# A nanobody against citrate lyase subunit gamma

Our target is citrate lyase subunit gamma from Synergistales, or possibly one domain of it. The site lies mostly on beta strands and their adjoining loops, where hydrophobic and charged side chains sit close together.

Here is the target: MIVHSAQAGSDGKSDCFVTVKPAETMEWKYQGRNSQLFATRTDSLIRETLDRYGSPKVCLIVEDFGALPFVIRARVEVALERALKERA

And here is the starting nanobody: QVQLAESGGGLVQPGGSLRLSCSASGGFFSIRDVGWYRQAPGKQRELVASIYSGFRVITNYADSVKGRFTISRDNVEKRVYLEMNNLKPEDTAVYYCNALFNNVEYWGQGTQVTVSS

This is the structural model for those sequences.
């Protein structure tokens, strides 16, 4: 499986910015506005999303600018889809 | 068009130090997600160090360079540096700056670092 670096989202109000890069292990970091308040919820959401995409060996960084959970999930999904895009 | 340029490479004796610099030309350059990679002859390109400059700065280093190399940034000059100390012959490689901006990867042309007696 080939992993490409990819990004999704923005640093705009109520959005989040997601970066995915190749790594030797599956790891993620959640940071940004109010991240300390929502860390447990958001870490679970990110992990669940990573597992749905095959638990890939990536470093995934989520910068939260006030996003609702469904926005975070969507941006993580798009970033992963871009990073894991099949090569034909 | 954005182009990255590395500088600071050269020939150095084992135990020596070098500081590499990465800068951009031809457009706006974001230093949010910048990395240094290296490629020795006959080997695959490998990550050396990366810096993600978001809400909090996240740095990452290859195990082989931890404690010897330091990645840093200068937002005013829009540069990223790799300070390499206690250099070893196995650090000999072409070093490349890499940045991810607007979902596009940018690579520099590389700078040669040679560690030899």
């Amino acid at each position: 499986m080939i992993v490409h670096s990819a990004q999704a989202g923005s640093d705009g109000k109520s959005d989040c910015f997601v970066t995915v890069k190749p790594a030797e292990t599956m790891e993620w970091k959640y940071q940004g506005r109010n991240s300390q308040l929502f860390a447990t919820r958001t870490d679970s959401l990110i992990r669940e999303t990573l597992d749905r995409y095959g638990s890939p060996k990536v470093c995934l960084i989520v910068e939260d600018f006030g996003a609702l959970p469904f926005v975070i999930r969507a941006r993580v999904e798009v970033a992963l889809e871009r990073a894991l895009k099949e090569r034909a | 068009q954005v182009q990255l340029a590395e500088s600071g490479g050269g020939l150095v004796q084992p135990g020596g130090s070098l500081r590499l610099s990465c800068s951009a030309s031809g457009g706006f350059f974001s230093i949010r997600d910048v990395g240094w990679y290296r490629q020795a002859p006959g080997k695959q390109r490998e990550l050396v160090a990366s810096i993600y400059s978001g809400f909090r700065v996240i740095t990452n280093y290859a195990d082989s360079v931890k404690g010897r190399f330091t990645i840093s940034r200068d937002n005013v000059e829009k540069r990223v540096y790799l300070e390499m100390n206690n250099l070893k012959p196995e650090d000999t490689a072409v070093y490349y700056c890499n940045a991810l901006f607007n979902n596009v990867e940018y690579w520099g042309q590389g700078t040669q670092v040679t560690v030899s007696s």

Every structure and binding effect we discuss comes from computation, not measurement. Numbering is sequential along each chain and follows no antibody scheme.

At the outset, the binder's CDR1 supplies salt bridges, from Arg32 to target Asp11 and Glu63, and from Asp33 to target Lys21. CDR2 covers the area around target Gln31, Ile61 and Glu63, while CDR3 reaches target Ser5 and Gln7. Each candidate is built from, and compared with, the best design so far, which we call the reference.

## CDR3 near target Gln7

We begin with lysine in place of binder Phe101, which only grazes target Gln7. Relative to the reference, this change makes the predicted interaction stronger, and we carry it forward. The lysine hardly reaches that glutamine either, but hydrogen bonds appear from binder Ser50 to target Lys21 and from binder Arg56 to the backbone of target Tyr30. The benefit may therefore be indirect.

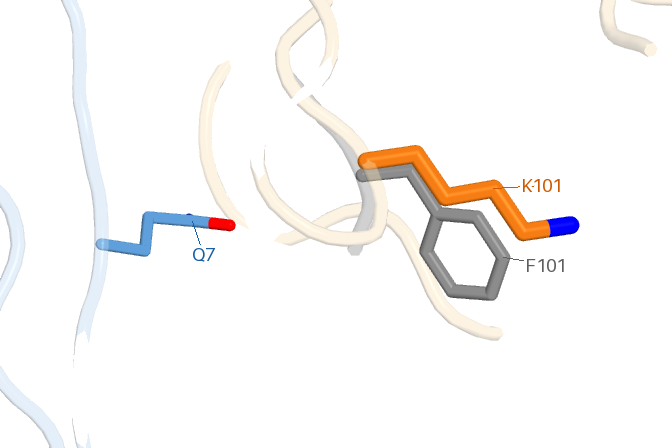
Lysine in place of binder Phe101 beside target Gln7, with the old side chain gray, the new one orange and the target blue. Only one of the repeated predictions is pictured each time, with dashes for its possible hydrogen bonds; the text counts only contacts that most of the models share.

Next come glycine in place of binder Leu100, which rests on target Ser5 and Gln7, and alanine in place of binder Asn103, which hydrogen-bonds with that glutamine. This mutant should bind far less avidly than the reference. No reliable binding arrangement emerges. Stripping both side chains probably loosens CDR3, though we cannot apportion the loss.

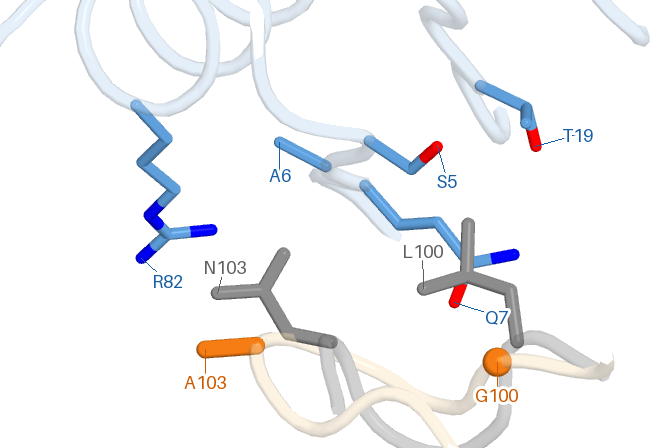
Glycine and alanine in place of binder Leu100 and Asn103, overlaid on the earlier pose near target Ser5, Ala6 and Gln7.

## CDR2 and its surroundings

Now consider glycine in place of binder Phe55, which lies against target Gln31, Gly32, Glu63 and Phe65, its backbone hydrogen-bonding to the glutamine and glutamate. This variant is predicted to be a weaker binder than the reference. Of those contacts, only the bond to target Glu63 survives, and binder Arg56 loses its bond to target Tyr30. The ring likely both covers the surface and steadies the loop.

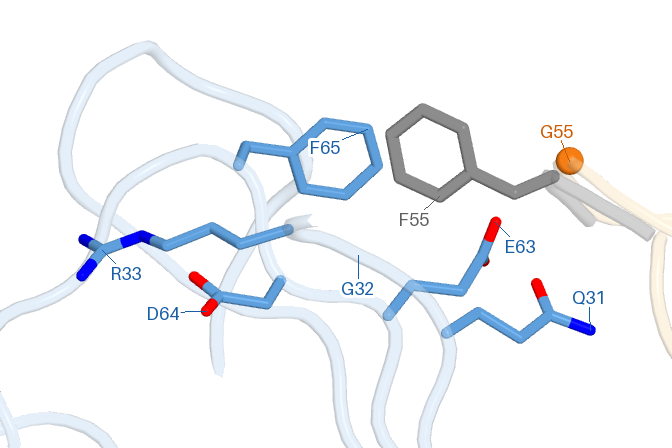
Glycine in place of binder Phe55, with target Gln31, Gly32, Glu63 and Phe65.

We look now at tyrosine in place of binder Gly54, together with glycine in place of binder Arg56. Gly54 just brushes target Gln31 and Glu63, while the arginine hydrogen-bonds with target Tyr30 and Gln31. The predicted call: greatly reduced binding. The complex cannot be placed with confidence, and added bulk, lost contacts or both could be responsible.

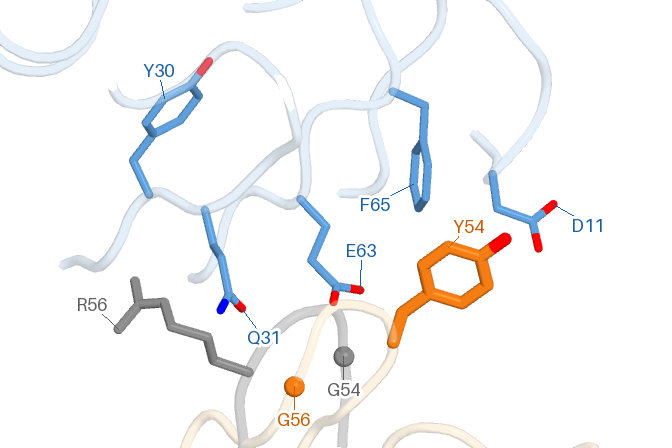
Tyrosine and glycine in place of binder Gly54 and Arg56, with target Tyr30, Gln31 and Glu63.

What about tryptophan in place of binder Tyr52? The tyrosine sits on target Thr19, Ile61 and Glu63 and hydrogen-bonds to the glutamate. Relative to the reference, the change weakens the modelled interaction. Its contacts are uncertain, but the larger ring probably cannot reproduce the tyrosine's fit and bond.

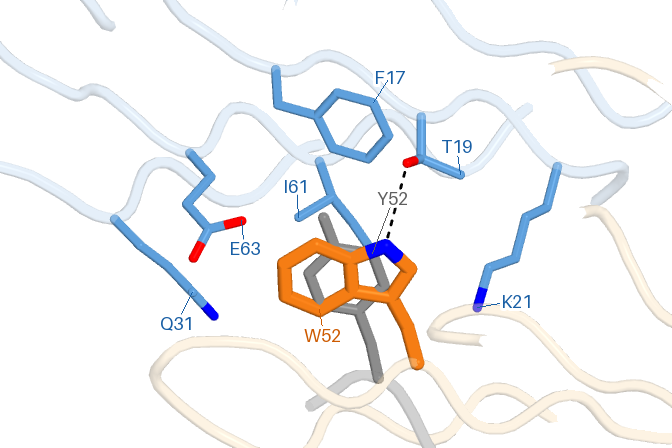
Tryptophan in place of binder Tyr52, with target Thr19, Ile61 and Glu63.

The next candidate has isoleucine in place of binder Ser50, the hydrogen-bond partner of target Lys21, and lysine in place of binder Leu100, which covers target Ser5 and Gln7. It is expected to bind much less avidly than the reference. We get no trustworthy pose. Losing the hydroxyl or partly burying a charge might each be costly, and the pairing leaves that open.

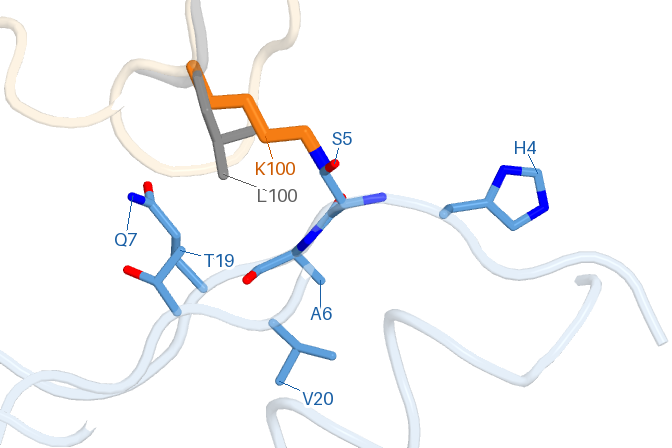
Lysine in place of binder Leu100, overlaid on the earlier pose near target Ser5, Ala6 and Gln7.

Now we put aspartate in place of binder Tyr52, removing the ring that lies across target Thr19, Ile61 and Glu63. The variant is computed to be a far weaker binder than the reference, with no settled position. Plausibly, aspartate gives up the packing and brings negative charge toward the target's glutamate.

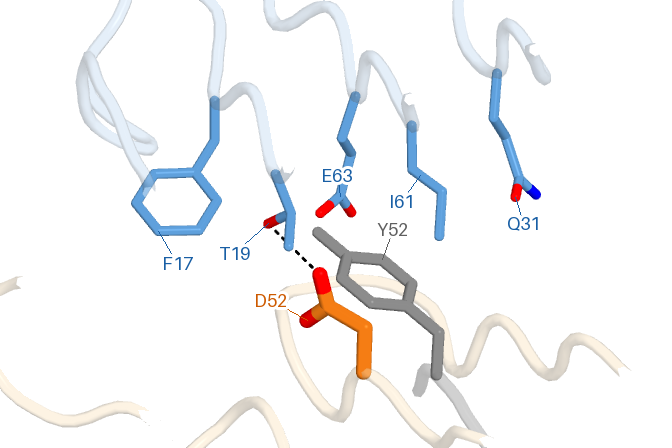
Aspartate in place of binder Tyr52, with target Thr19, Ile61 and Glu63.

Here is tyrosine in place of binder Gly54 on its own, where the glycine skims target Gln31 and Glu63. The prediction: sharply reduced binding. No dependable structure results, but we learn that this change does harm even with binder Arg56 intact. The loop may have no room for a ring here.

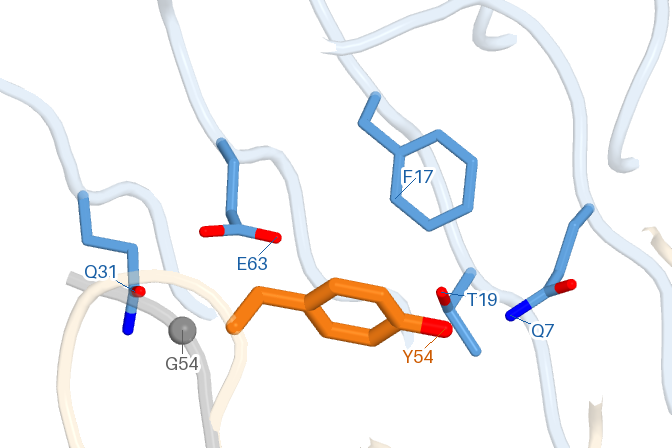
Tyrosine in place of binder Gly54, overlaid on the earlier pose near target Gln31 and Glu63.

Then comes leucine in place of binder Gly54, at that same glancing contact. Against the reference, it makes the predicted interaction far weaker. Again the pose is unresolved. Glycine permits backbone angles that other residues resist, so loop shape may matter as well as space.

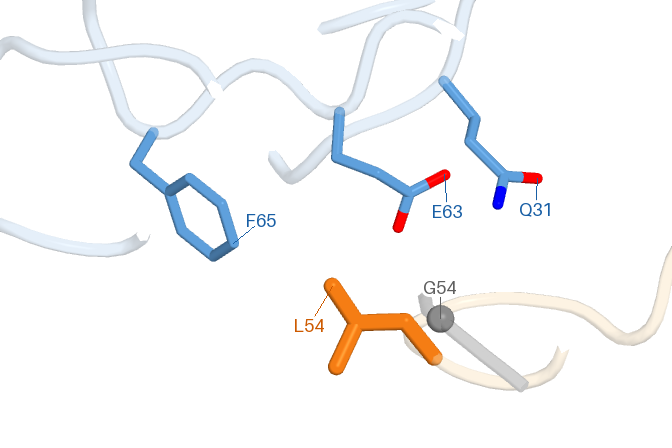
Leucine in place of binder Gly54, with target Gln31, Glu63 and Phe65.

## Around target Ser5, Gln7 and Lys21

In CDR3, take glutamine in place of binder Glu105, which touches and hydrogen-bonds to target Ser5. This mutant should bind about as the reference does, and it is not kept. Glutamine retains the contact without the bond, suggesting that this bond contributes little.

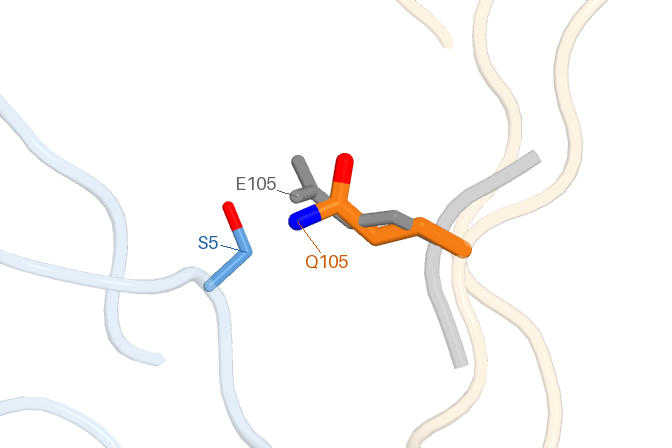
Glutamine in place of binder Glu105, with target Ser5.

With threonine in place of binder Ser50, we alter the CDR2 residue bonded to target Lys21. The variant is essentially no different from the reference in predicted binding, so serine stays. Threonine scarcely reaches the lysine, and this hydrogen bond also looks dispensable.

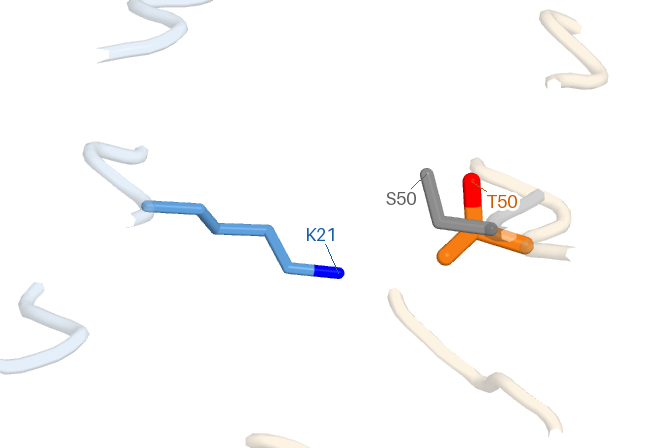
Threonine in place of binder Ser50, with target Lys21.

We turn to leucine in place of binder Lys101, which is marginally in touch with target Gln7. The predicted call: no real effect on binding, and lysine stays. Leucine is similarly peripheral, although binder Phe55 now meets target Arg33. Positive charge therefore seems an unlikely explanation for lysine's earlier advantage over phenylalanine.

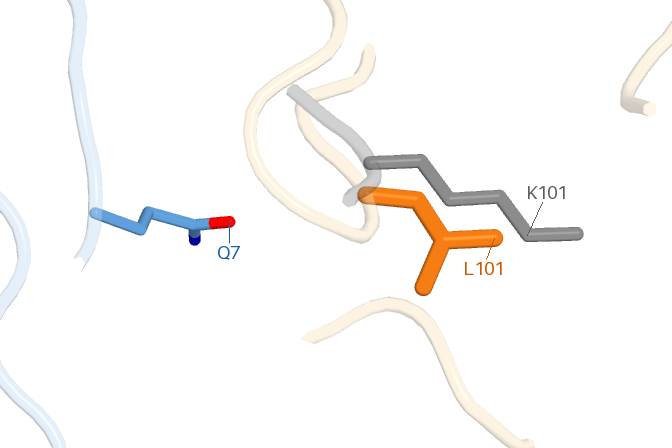
Leucine in place of binder Lys101, with target Gln7.

Now try tryptophan in place of binder Ser50, whose contact is that hydrogen bond to target Lys21. Relative to the reference, the computed interaction becomes far stronger, and this is our new reference. Tryptophan spreads over target Lys21, Cys59 and Ile61 and hydrogen-bonds to the backbone of target Pro22. Binder Leu47 also meets that proline, while binder Glu105 stops packing against target Ser5. The broad ring probably fills space that serine and threonine leave empty.

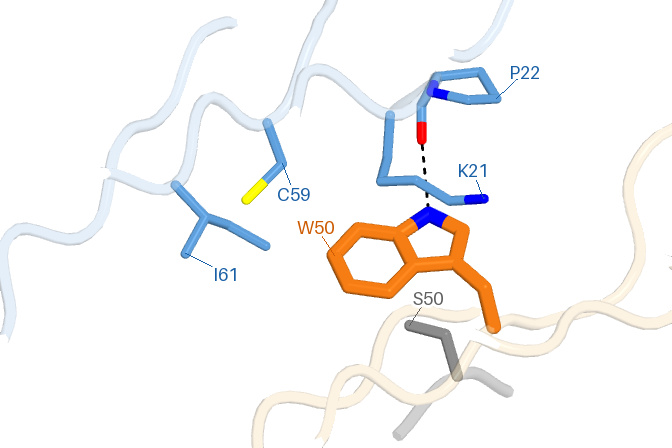
Tryptophan in place of binder Ser50, with target Lys21, Pro22, Cys59 and Ile61.

## The strand carrying target Gln31

This candidate combines tryptophan in place of binder Arg56, which engages target Tyr30 and Gln31, with valine in place of binder Ile58, which leans on target Lys29 and Ile61. It should bind much as the reference does, and neither change is retained. Valine touches the same partners. Tryptophan loses the bond to target Tyr30 but keeps the packing and backbone bond with target Gln31, which may be what matters here.

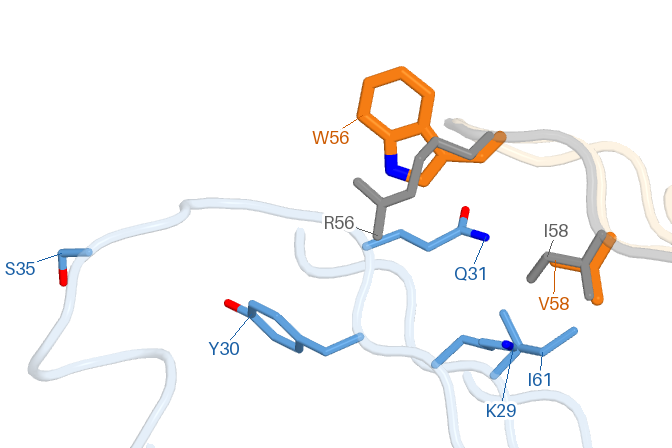
Tryptophan and valine in place of binder Arg56 and Ile58, with target Lys29, Gln31 and Ile61.

Leucine in place of binder Gly54 returns, now alongside binder Trp50, with the glycine still only brushing target Gln31 and Glu63. The variant is predicted to be a much weaker binder than the reference. This time we can see a likely reason. Leucine contacts target Glu63, and binder Asn60 reaches target Ala23, but backbone hydrogen bonds vanish: those from binder Phe55 to target Gln31 and Glu63, and from binder Arg56 to target Gln31. Bulk here seems to push the loop out of alignment.

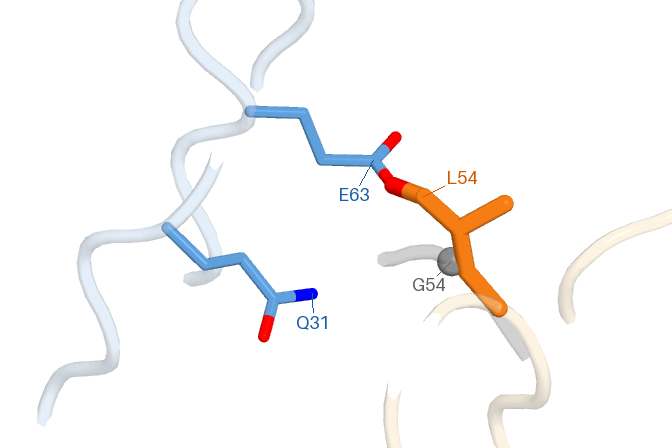
Leucine in place of binder Gly54, with target Gln31 and Glu63.

## Across the face of the strands

Next we have leucine in place of binder Asp33, which forms the salt bridge with target Lys21, and phenylalanine in place of binder Leu100, which now covers target Ser5, Ala6 and Gln7. The prediction: enhanced binding, so both changes enter the reference.

Binder Leu33 still lies against target Lys21, and the binder's framework Tyr37 now hydrogen-bonds to that lysine, perhaps compensating for the salt bridge. Phenylalanine keeps its predecessor's partners, and binder Asn103 settles against target Gln7. Binder Leu47 and Trp50 lose their packing and bond, respectively, with target Pro22, but a close approach of like charges, binder Asp63 and target Glu24, also disappears. We cannot credit either change alone.

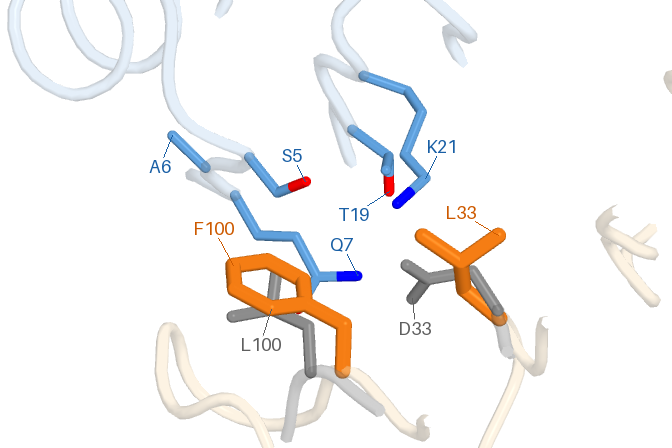
Leucine and phenylalanine in place of binder Asp33 and Leu100, with target Ser5, Ala6, Gln7 and Lys21.

Phenylalanine in place of binder Tyr52 removes the hydroxyl that bonds to target Glu63. Compared with the reference, this makes the predicted interaction weaker. The ring still covers target Thr19, Ile61 and Glu63, but the hydrogen bond is gone, as is the backbone bond from binder Phe55 to that glutamate. The hydroxyl apparently helps organize this polar cluster.

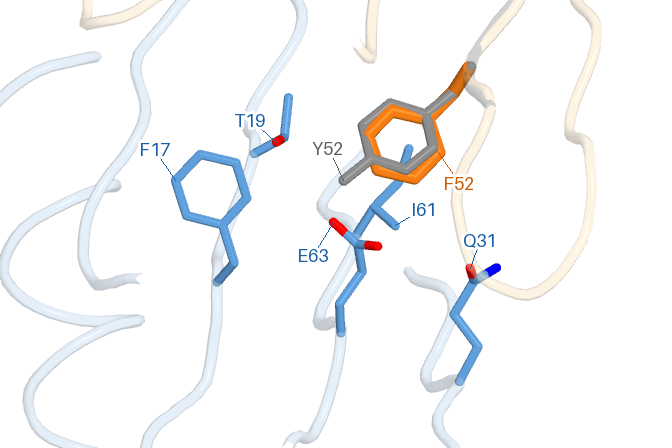
Phenylalanine in place of binder Tyr52, with target Thr19, Ile61 and Glu63.

Arginine in place of binder Tyr52 exchanges that same ring and hydroxyl for a positive charge near target Glu63. This mutant is expected to bind far less avidly than the reference. No convincing pose is found. Presumably, opposite charge on a flexible chain cannot replace a fitted aromatic ring.

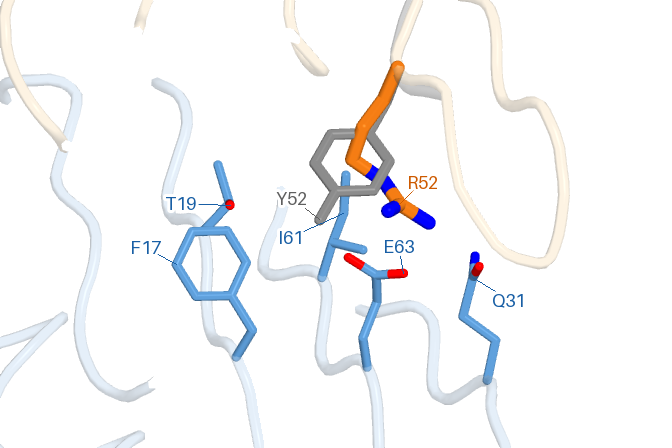
Arginine in place of binder Tyr52, overlaid on the earlier pose near target Thr19, Ile61 and Glu63.

## The interface as a whole

Our best design carries leucine in place of Asp33, tryptophan in place of Ser50, phenylalanine in place of Leu100 and lysine in place of Phe101. Its interface is confidently modelled, and its predicted binding is far better than the starting nanobody's.

Here is its sequence: QVQLAESGGGLVQPGGSLRLSCSASGGFFSIRLVGWYRQAPGKQRELVAWIYSGFRVITNYADSVKGRFTISRDNVEKRVYLEMNNLKPEDTAVYYCNAFKNNVEYWGQGTQVTVSS

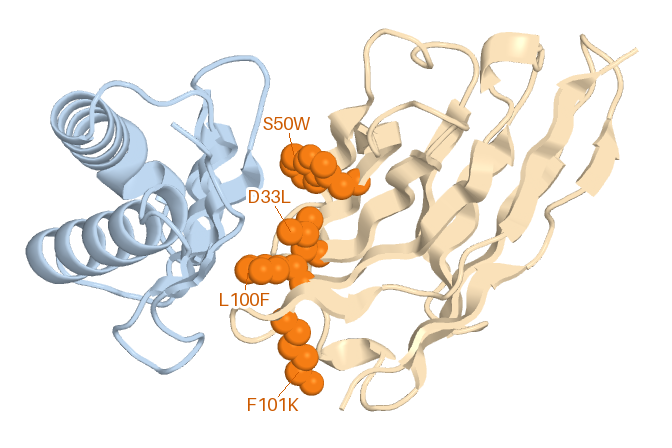
The final complex, target pale blue and binder pale orange, with side chains that differ from the start as orange spheres.

So what does this target want? The predictions favor an aromatic CDR2: binder Trp50 over target Lys21, Cys59 and Ile61, binder Tyr52 with its hydroxyl on target Glu63, and binder Phe55 beside target Gln31. They favor glycine at binder position 54, apparently to preserve the neighboring backbone hydrogen bonds, and hydrophobic residues at 33 and 100, at least as a pair. Binder Arg32 retains its salt bridges to target Asp11 and Glu63, though no candidate tests it.

The predictions allow more freedom elsewhere on the binder: lysine or leucine at 101, glutamate or glutamine at 105, and tryptophan with valine at 56 and 58. They disfavor bulk at 54, every replacement tried for Tyr52, and stripping the side chains from Phe55 or from positions 100 and 103 together.